Mutations at the interface between a nanobody and an eL8-family protein

The starting design is a nanobody of 117 residues, modelled against a largely helical face of a ribosomal protein eL8/eL30/eS12/Gadd45 domain-containing protein from Bacillota.

Target sequence: MSKRDKVLSLIGLAMKAGKCVSGETMTESETKSGKAKFVIVAGDASENTKKKFGDMCKFYKVPFCFYGDKDTLGHAMGKEFRASLAILDEGFADGIQRELKNREDIA

Starting design: QLQLVESGGGLVQAGGSLRLSCTASGSADIMGWFRQGPGKEREFVASIDVDDGDTYYVDSVKGRFTISRDNAKNTLYLQMNSLKSEDTAVYYCAAFSSYDGKLVEHWGKGTRVTVSS

Co-folded model of the target and the binder:
Amino acid sequence: MSKRDKVLSLIGLAMKAGKCVSGETMTESETKSGKAKFVIVAGDASENTKKKFGDMCKFYKVPFCFYGDKDTLGHAMGKEFRASLAILDEGFADGIQRELKNREDIA
Amino acid sequence: QLQLVESGGGLVQAGGSLRLSCTASGSADIMGWFRQGPGKEREFVASIDVDDGDTYYVDSVKGRFTISRDNAKNTLYLQMNSLKSEDTAVYYCAAFSSYDGKLVEHWGKGTRVTVSS
């Protein structure tokens, strides 16, 4: 049975609203500039990438999470393969974070 | 294929009101309104979470526009009050869903709103 993933729907909405950037360079730039309100790193990103963004987000005090995989995150934004993205609007960021909390997958 | 059909656009004087409707042939996770003014790129206006009714608005329309949905009629609304000439645009209904990690988005053909001074 197909599984709905509202987090991806919200990412897609944010992208169409011009409130989401993706790719390592853009995600890093917006995290350092203070424009990033929430950062998502693909669960299958390399350990180096996860450490880089984890350390960076902690330093700049930007909330972040590891979620999904590079293929699904890229597709949700109308892109191909993407290991990272930043949500640039507090409203969209809050909505995504609430959905992640409501849908917490138990490992 | 989800289909979205907008209606309710027209000519209105500044300060006036219009209510846009968008009838959907199916369900989605998130529905919303975007607009494209003359010579501008399409911009986000408002969205509503179909399941819990959470809404979000672009700053320029907060307090003037209200997004809502009638679940029984599968219809999305945008009540636009205190209209300004800057609100002149083609308004598009949009729907976003994701299944098995694949985003599916749908767009209406748009309804034209002209706000005259």

Numbering runs sequentially along each chain, with no antibody scheme. The binder's Phe34, Phe44 and Phe96 gather around target Leu13, while its acidic side chains pair with target Arg4, Lys6, Lys16 and Arg98. All structures and binding changes described here are computed predictions, not measurements.

Round 1 combines D29K, D51E, F96Y and L103I. The two aspartates contact target Arg4 and Lys6, Phe96 rests on target Gly12, Leu13 and Lys16, and Leu103 meets target Gly12 and Ala76. Built from the starting design, the variant is predicted to be much the weaker binder. It cannot be placed reliably, so no single mutation can be blamed.

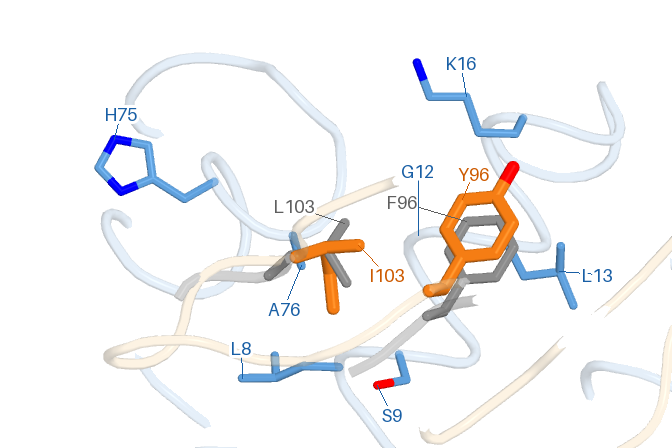
L103I and F96Y near target Gly12, Leu13, Lys16 and Ala76, with old side chains gray, new ones orange and target residues blue. Here and below, any dashes link polar atoms that lie close in one sampled model; the text follows the consensus of the predictions, so the two can differ.

Round 2 makes I30L, where isoleucine touches target Lys6 and Leu10. The variant is expected to bind about as well as the running best. Leucine lies against target Ser9, Leu10 and Leu13, apparently an even exchange of packing, and is not kept.

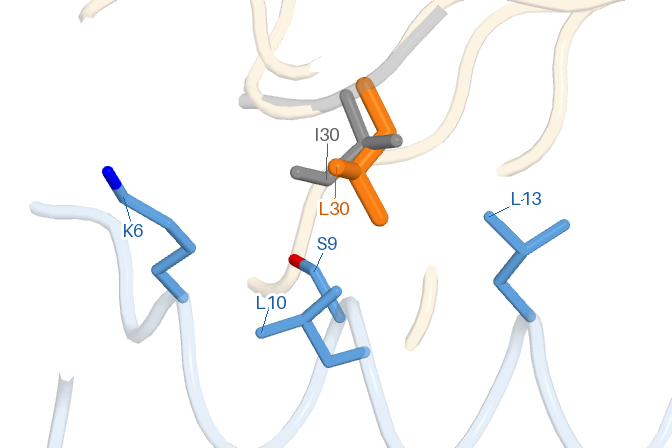
I30L beside target Lys6, Ser9, Leu10 and Leu13.

Round 3 applies D29L, S98L, D100Q and L103M to residues whose target partners include Arg4, Asp5, Ser2 and Ala76, respectively. Adding them is predicted to make binding weaker. Leu29 cannot form a salt bridge, Leu98 loses backbone hydrogen bonds and Gln100 has no stable partner, so lost polar contacts may be responsible.

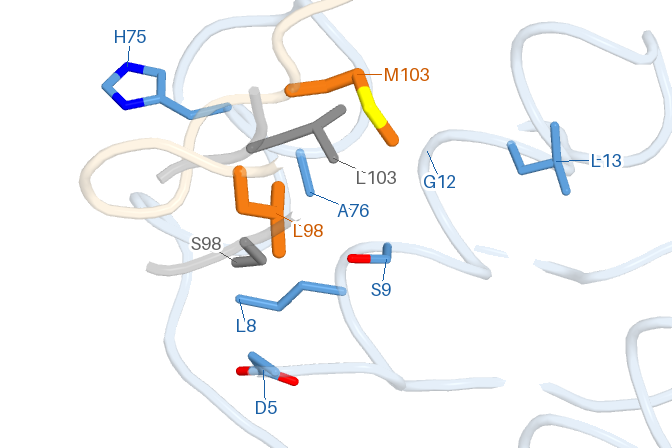
L103M and S98L near target Asp5, Leu8, Gly12 and Ala76.

Round 4 makes F96T, replacing the ring that lies on target Gly12, Leu13 and Lys16. The resulting variant is modelled as by far the weaker binder. Threonine makes no lasting contact, probably because it is too short to reach the helix.

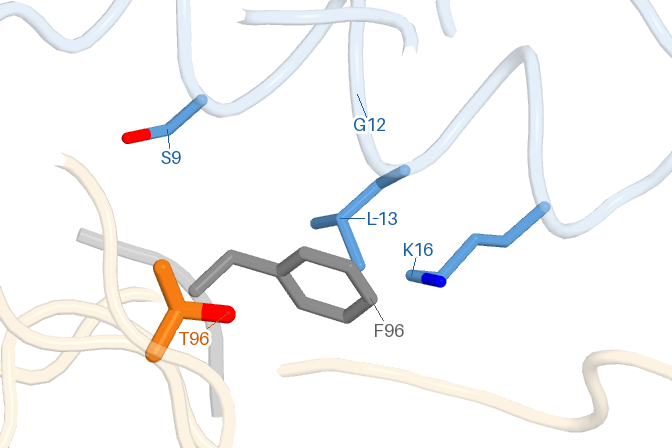
F96T opposite target Gly12, Leu13 and Lys16.

Round 5 combines D54I, F96W, S98L and G101V. The first three positions touch target Arg98, Leu13 and Asp5, respectively, while Gly101 grazes target Leu8. The variant is expected to bind far less avidly than the running best. No dependable pose emerges to explain why.

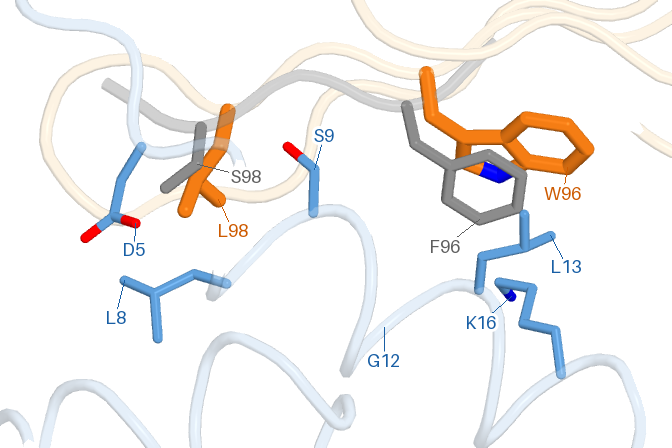
S98L and F96W near target Asp5, Leu8, Leu13 and Lys16.

Round 6 introduces D29Y, Y56N, F96L and S98R. Tyr56 contacts target Asp89, Gly91 and Phe92, and the others line the target from Arg4 to Lys16. Together the mutations are predicted to make binding much weaker. The placement is uncertain, and their effects cannot be separated.

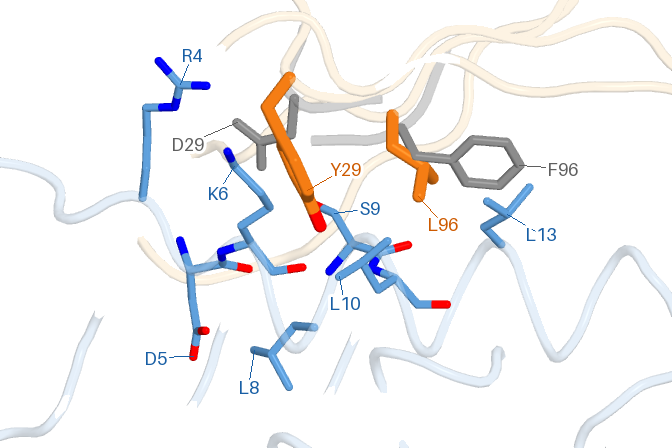
D29Y and F96L, with the variant laid onto the earlier pose, near target Arg4, Lys6, Ser9 and Leu13.

Round 7 makes D54E, lengthening the acid paired with target Arg98. The variant is computed to be neither stronger nor weaker. Glutamate retains the salt bridge, suggesting that either length serves here. The starting design remains the running best.

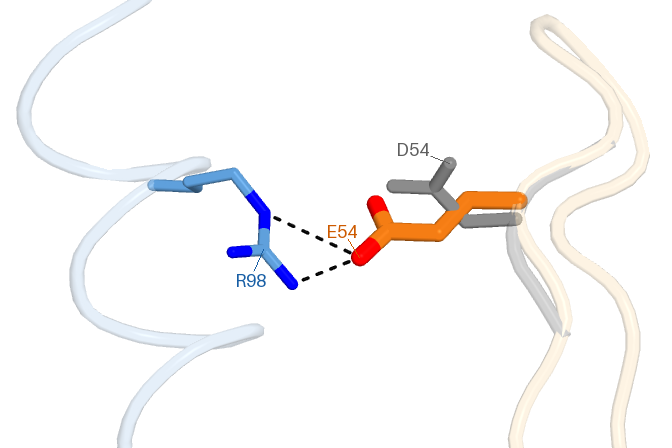
D54E beside target Arg98.

Round 8 makes D100H, where aspartate hydrogen-bonds to target Ser2 and Lys3. This variant is predicted to bind less avidly than the running best. Histidine only brushes Ser2, and binder Ser98 loses its backbone bond to target Asp5, which plausibly loosens the hold on the target's amino terminus.

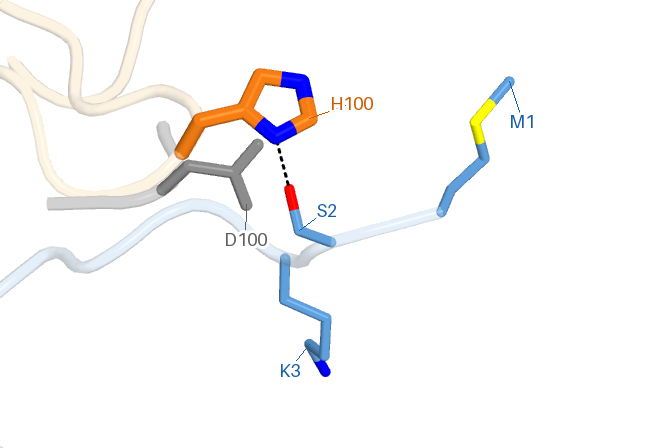
D100H beside target Met1, Ser2 and Lys3.

Round 9 makes S97R at a serine that just reaches target Ser9. Adding it is expected to make binding tighter. Arginine touches Ser9 equally lightly, and although binder Leu103 now also meets that residue, the contacts do not clearly explain the gain. S97R is carried forward.

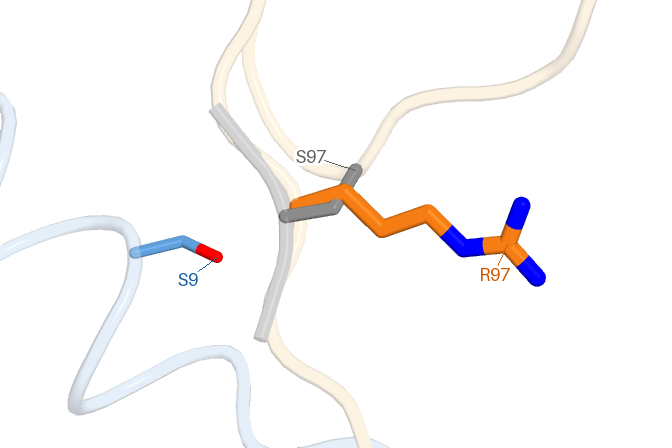
S97R near target Ser9.

Round 10 repeats F96T with Arg97 present, where the ring covers target Ser9, Gly12, Leu13 and Lys16. Built from the new running best, this is predicted to be a much weaker binder. Threonine again has no stable contact, supporting the inference that the ring's packing matters.

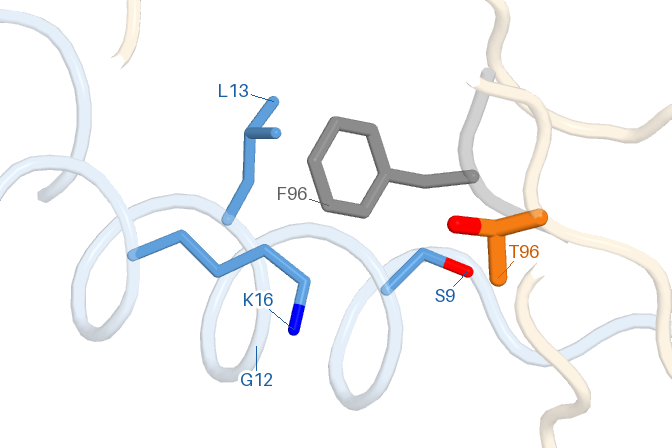
F96T near target Ser9, Gly12, Leu13 and Lys16.

Round 11 makes D49T at an aspartate paired with target Lys6. The variant is predicted to bind more avidly than the running best, and replaces it. Threonine merely grazes target Met1 and Lys6, but the pose shifts, bringing binder Ile30 onto target Leu13 and binder Asp29 and Asp51 to target Met1. The gain may come from this repositioning.

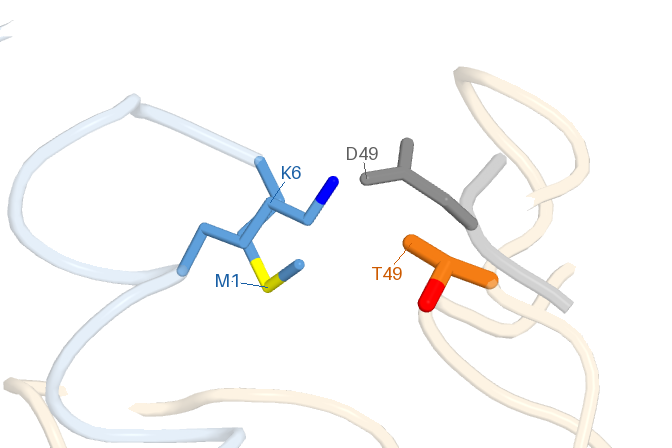
D49T near target Met1 and Lys6.

Round 12 combines D29E, F96A, G101E and L103Y. Asp29 now touches target Met1, Phe96 and Leu103 share target Leu13, and Gly101 skims target Asp5, Leu8 and Ala76. These mutations are expected to make binding far weaker. No reliable pose results, though removing the Phe96 ring is a plausible contributor.

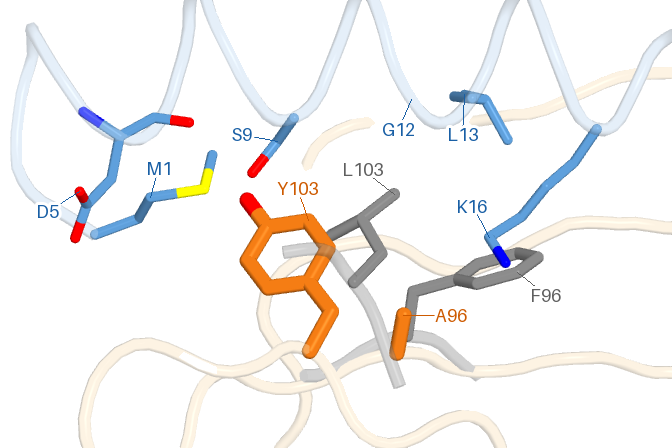
L103Y and F96A, with the variant laid onto the earlier pose, near target Ser9, Leu13 and Lys16.

Round 13 brings D29F, T49D, G101Y and K102S. Asp29 rests on target Met1 and Lys102 on target His75, while the other two make only glancing contact. The variant is predicted to be neither stronger nor weaker, and is not kept. Tyr101 packs along target Lys3 to Asp5, and Asp49 pairs with target Arg4 and Lys6. Losses elsewhere may offset these additions.

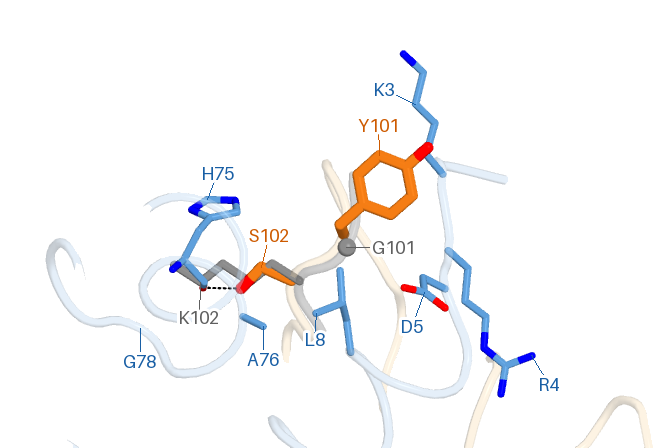
G101Y and K102S near target Lys3, Arg4, Asp5, Leu8 and His75.

Round 14 makes L103S, where leucine lies against target Ser9 and Leu13. The variant is expected to bind much less avidly than the running best. The pose shifts and serine meets target Leu8 and Ala76, suggesting that a small polar group cannot replace leucine's hydrophobic packing.

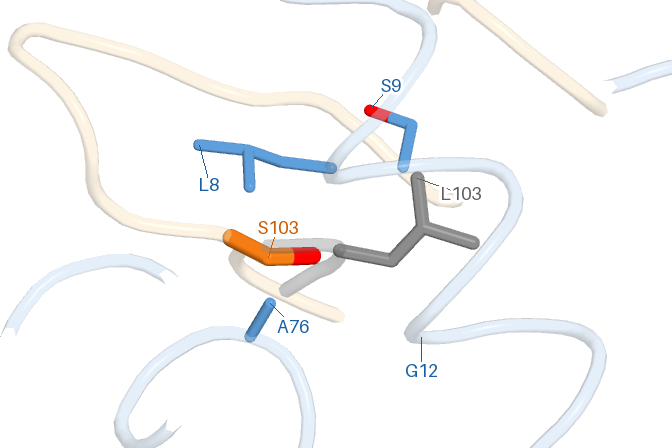
L103S, with the old binder laid onto the new pose, near target Leu8, Ser9, Gly12 and Ala76.

Round 15 combines I30V, D52P, D54E and Y56F. Ile30 touches target Leu13, both aspartates pair with target Lys6, and Tyr56 covers target Leu10, Gly91, Phe92 and Gly95. Adding the set is computed to weaken binding. In a shifted pose, both Lys6 bridges disappear and Phe56 retains only the glycines. Either loss could contribute.

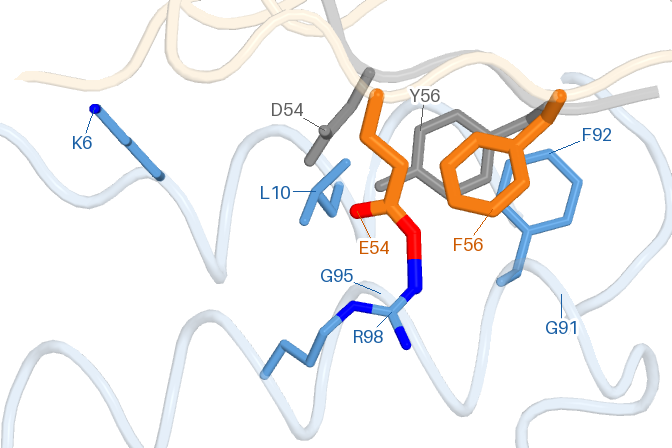
Y56F and D54E near target Lys6, Gly91, Phe92 and Arg98.

Round 16 makes E105D, shortening the acid paired with target Lys16. The variant is modelled as neither the stronger nor the weaker binder, and is not kept. The salt bridge survives, so the shorter reach seems sufficient.

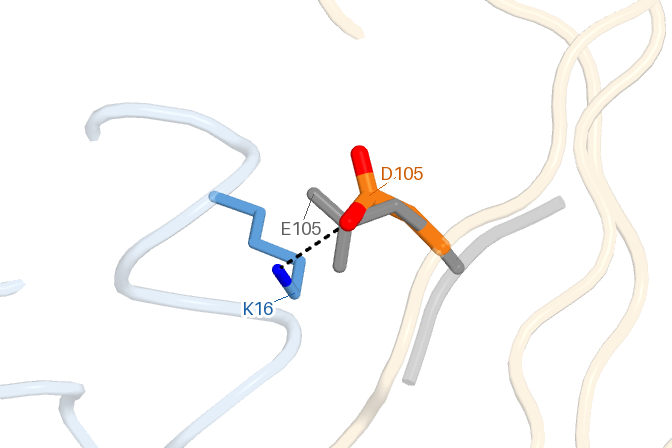
E105D beside target Lys16.

Round 17 makes L103I, exchanging the leucine on target Ser9 and Leu13 for its isomer. The variant is expected to bind far less avidly than the running best. The pose moves, and isoleucine touches target Leu8, Ser9 and Ala76 but misses Leu13, as serine did. Hydrophobicity alone thus seems insufficient, and branching next to the backbone may fit poorly.

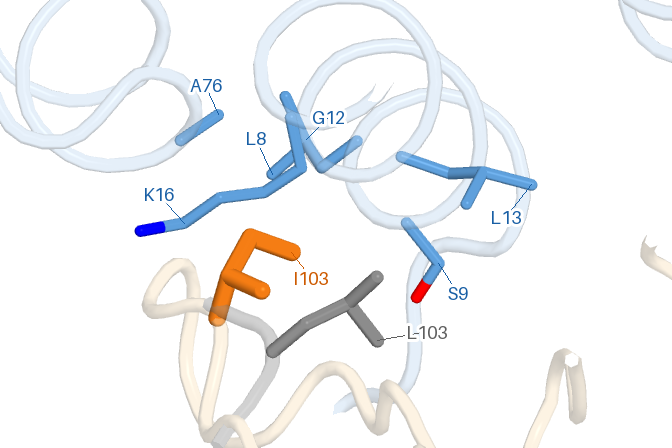
L103I near target Leu8, Ser9, Leu13 and Ala76.

Round 18 introduces T49D, S98D, K102L and E105D. Thr49 and Ser98 scarcely reach the target, Lys102 rests on its His75, and Glu105 pairs with its Lys16. Together the mutations are predicted to make binding tighter, and all are carried forward. Binder Asp29, Asp49 and Asp51 now form salt bridges with target Arg4, and Asp98 packs against it, while Leu102 and Asp105 keep their predecessors' partners. Surrounding the arginine with acids may explain the gain, but no mutation can be credited alone.

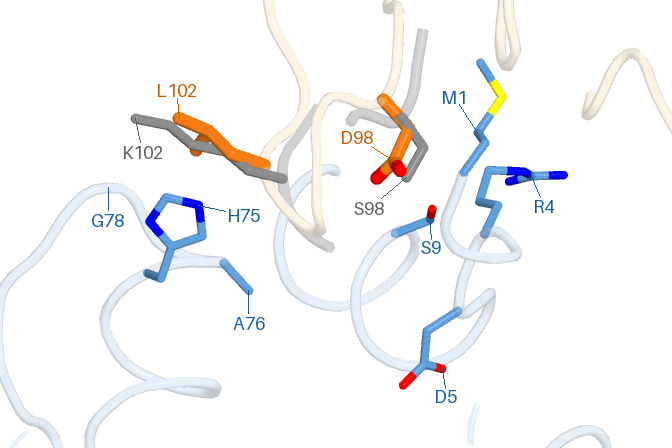
K102L and S98D near target Arg4, Asp5 and His75.

Round 19 makes V104K at a valine with no consistent target contact. The variant is expected to be neither stronger nor weaker, and is not kept. Lysine also finds no partner, which probably explains the indifference.

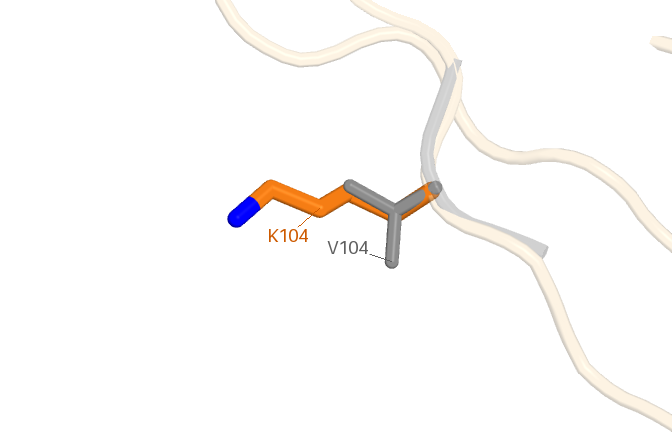
V104K, with no target residue close enough to be drawn.

The overall best is the round 18 design, predicted to bind far more strongly than the start. It carries S97R, S98D, K102L and E105D, with position 49 restored to aspartate.

Final design: QLQLVESGGGLVQAGGSLRLSCTASGSADIMGWFRQGPGKEREFVASIDVDDGDTYYVDSVKGRFTISRDNAKNTLYLQMNSLKSEDTAVYYCAAFRDYDGLLVDHWGKGTRVTVSS

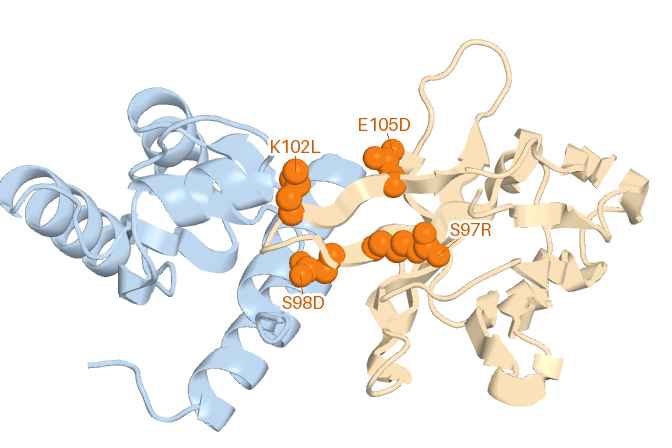
The final complex, with the target pale blue, the binder pale orange and side chains that differ from the start as orange spheres.

The predictions favor a hydrophobic center on target Leu13, with phenylalanine at binder position 96 and leucine at 103. Binder Tyr56 extends the packing to target Leu10 and Phe92, and position 30 accepts isoleucine or leucine. Around this center they favor acids facing the target's basic residues: binder positions 29, 49, 51 and 98 at Arg4, 52 and 54 at Lys6, 54 also at Arg98, and either acid at 105 for Lys16. Not every bridge is essential, as D49T shows. They also favor aspartate at binder position 100 and, for unclear reasons, arginine at 97. The clearest things to avoid are trading the Phe96 ring for a small side chain and replacing Leu103 with a small polar or beta-branched residue.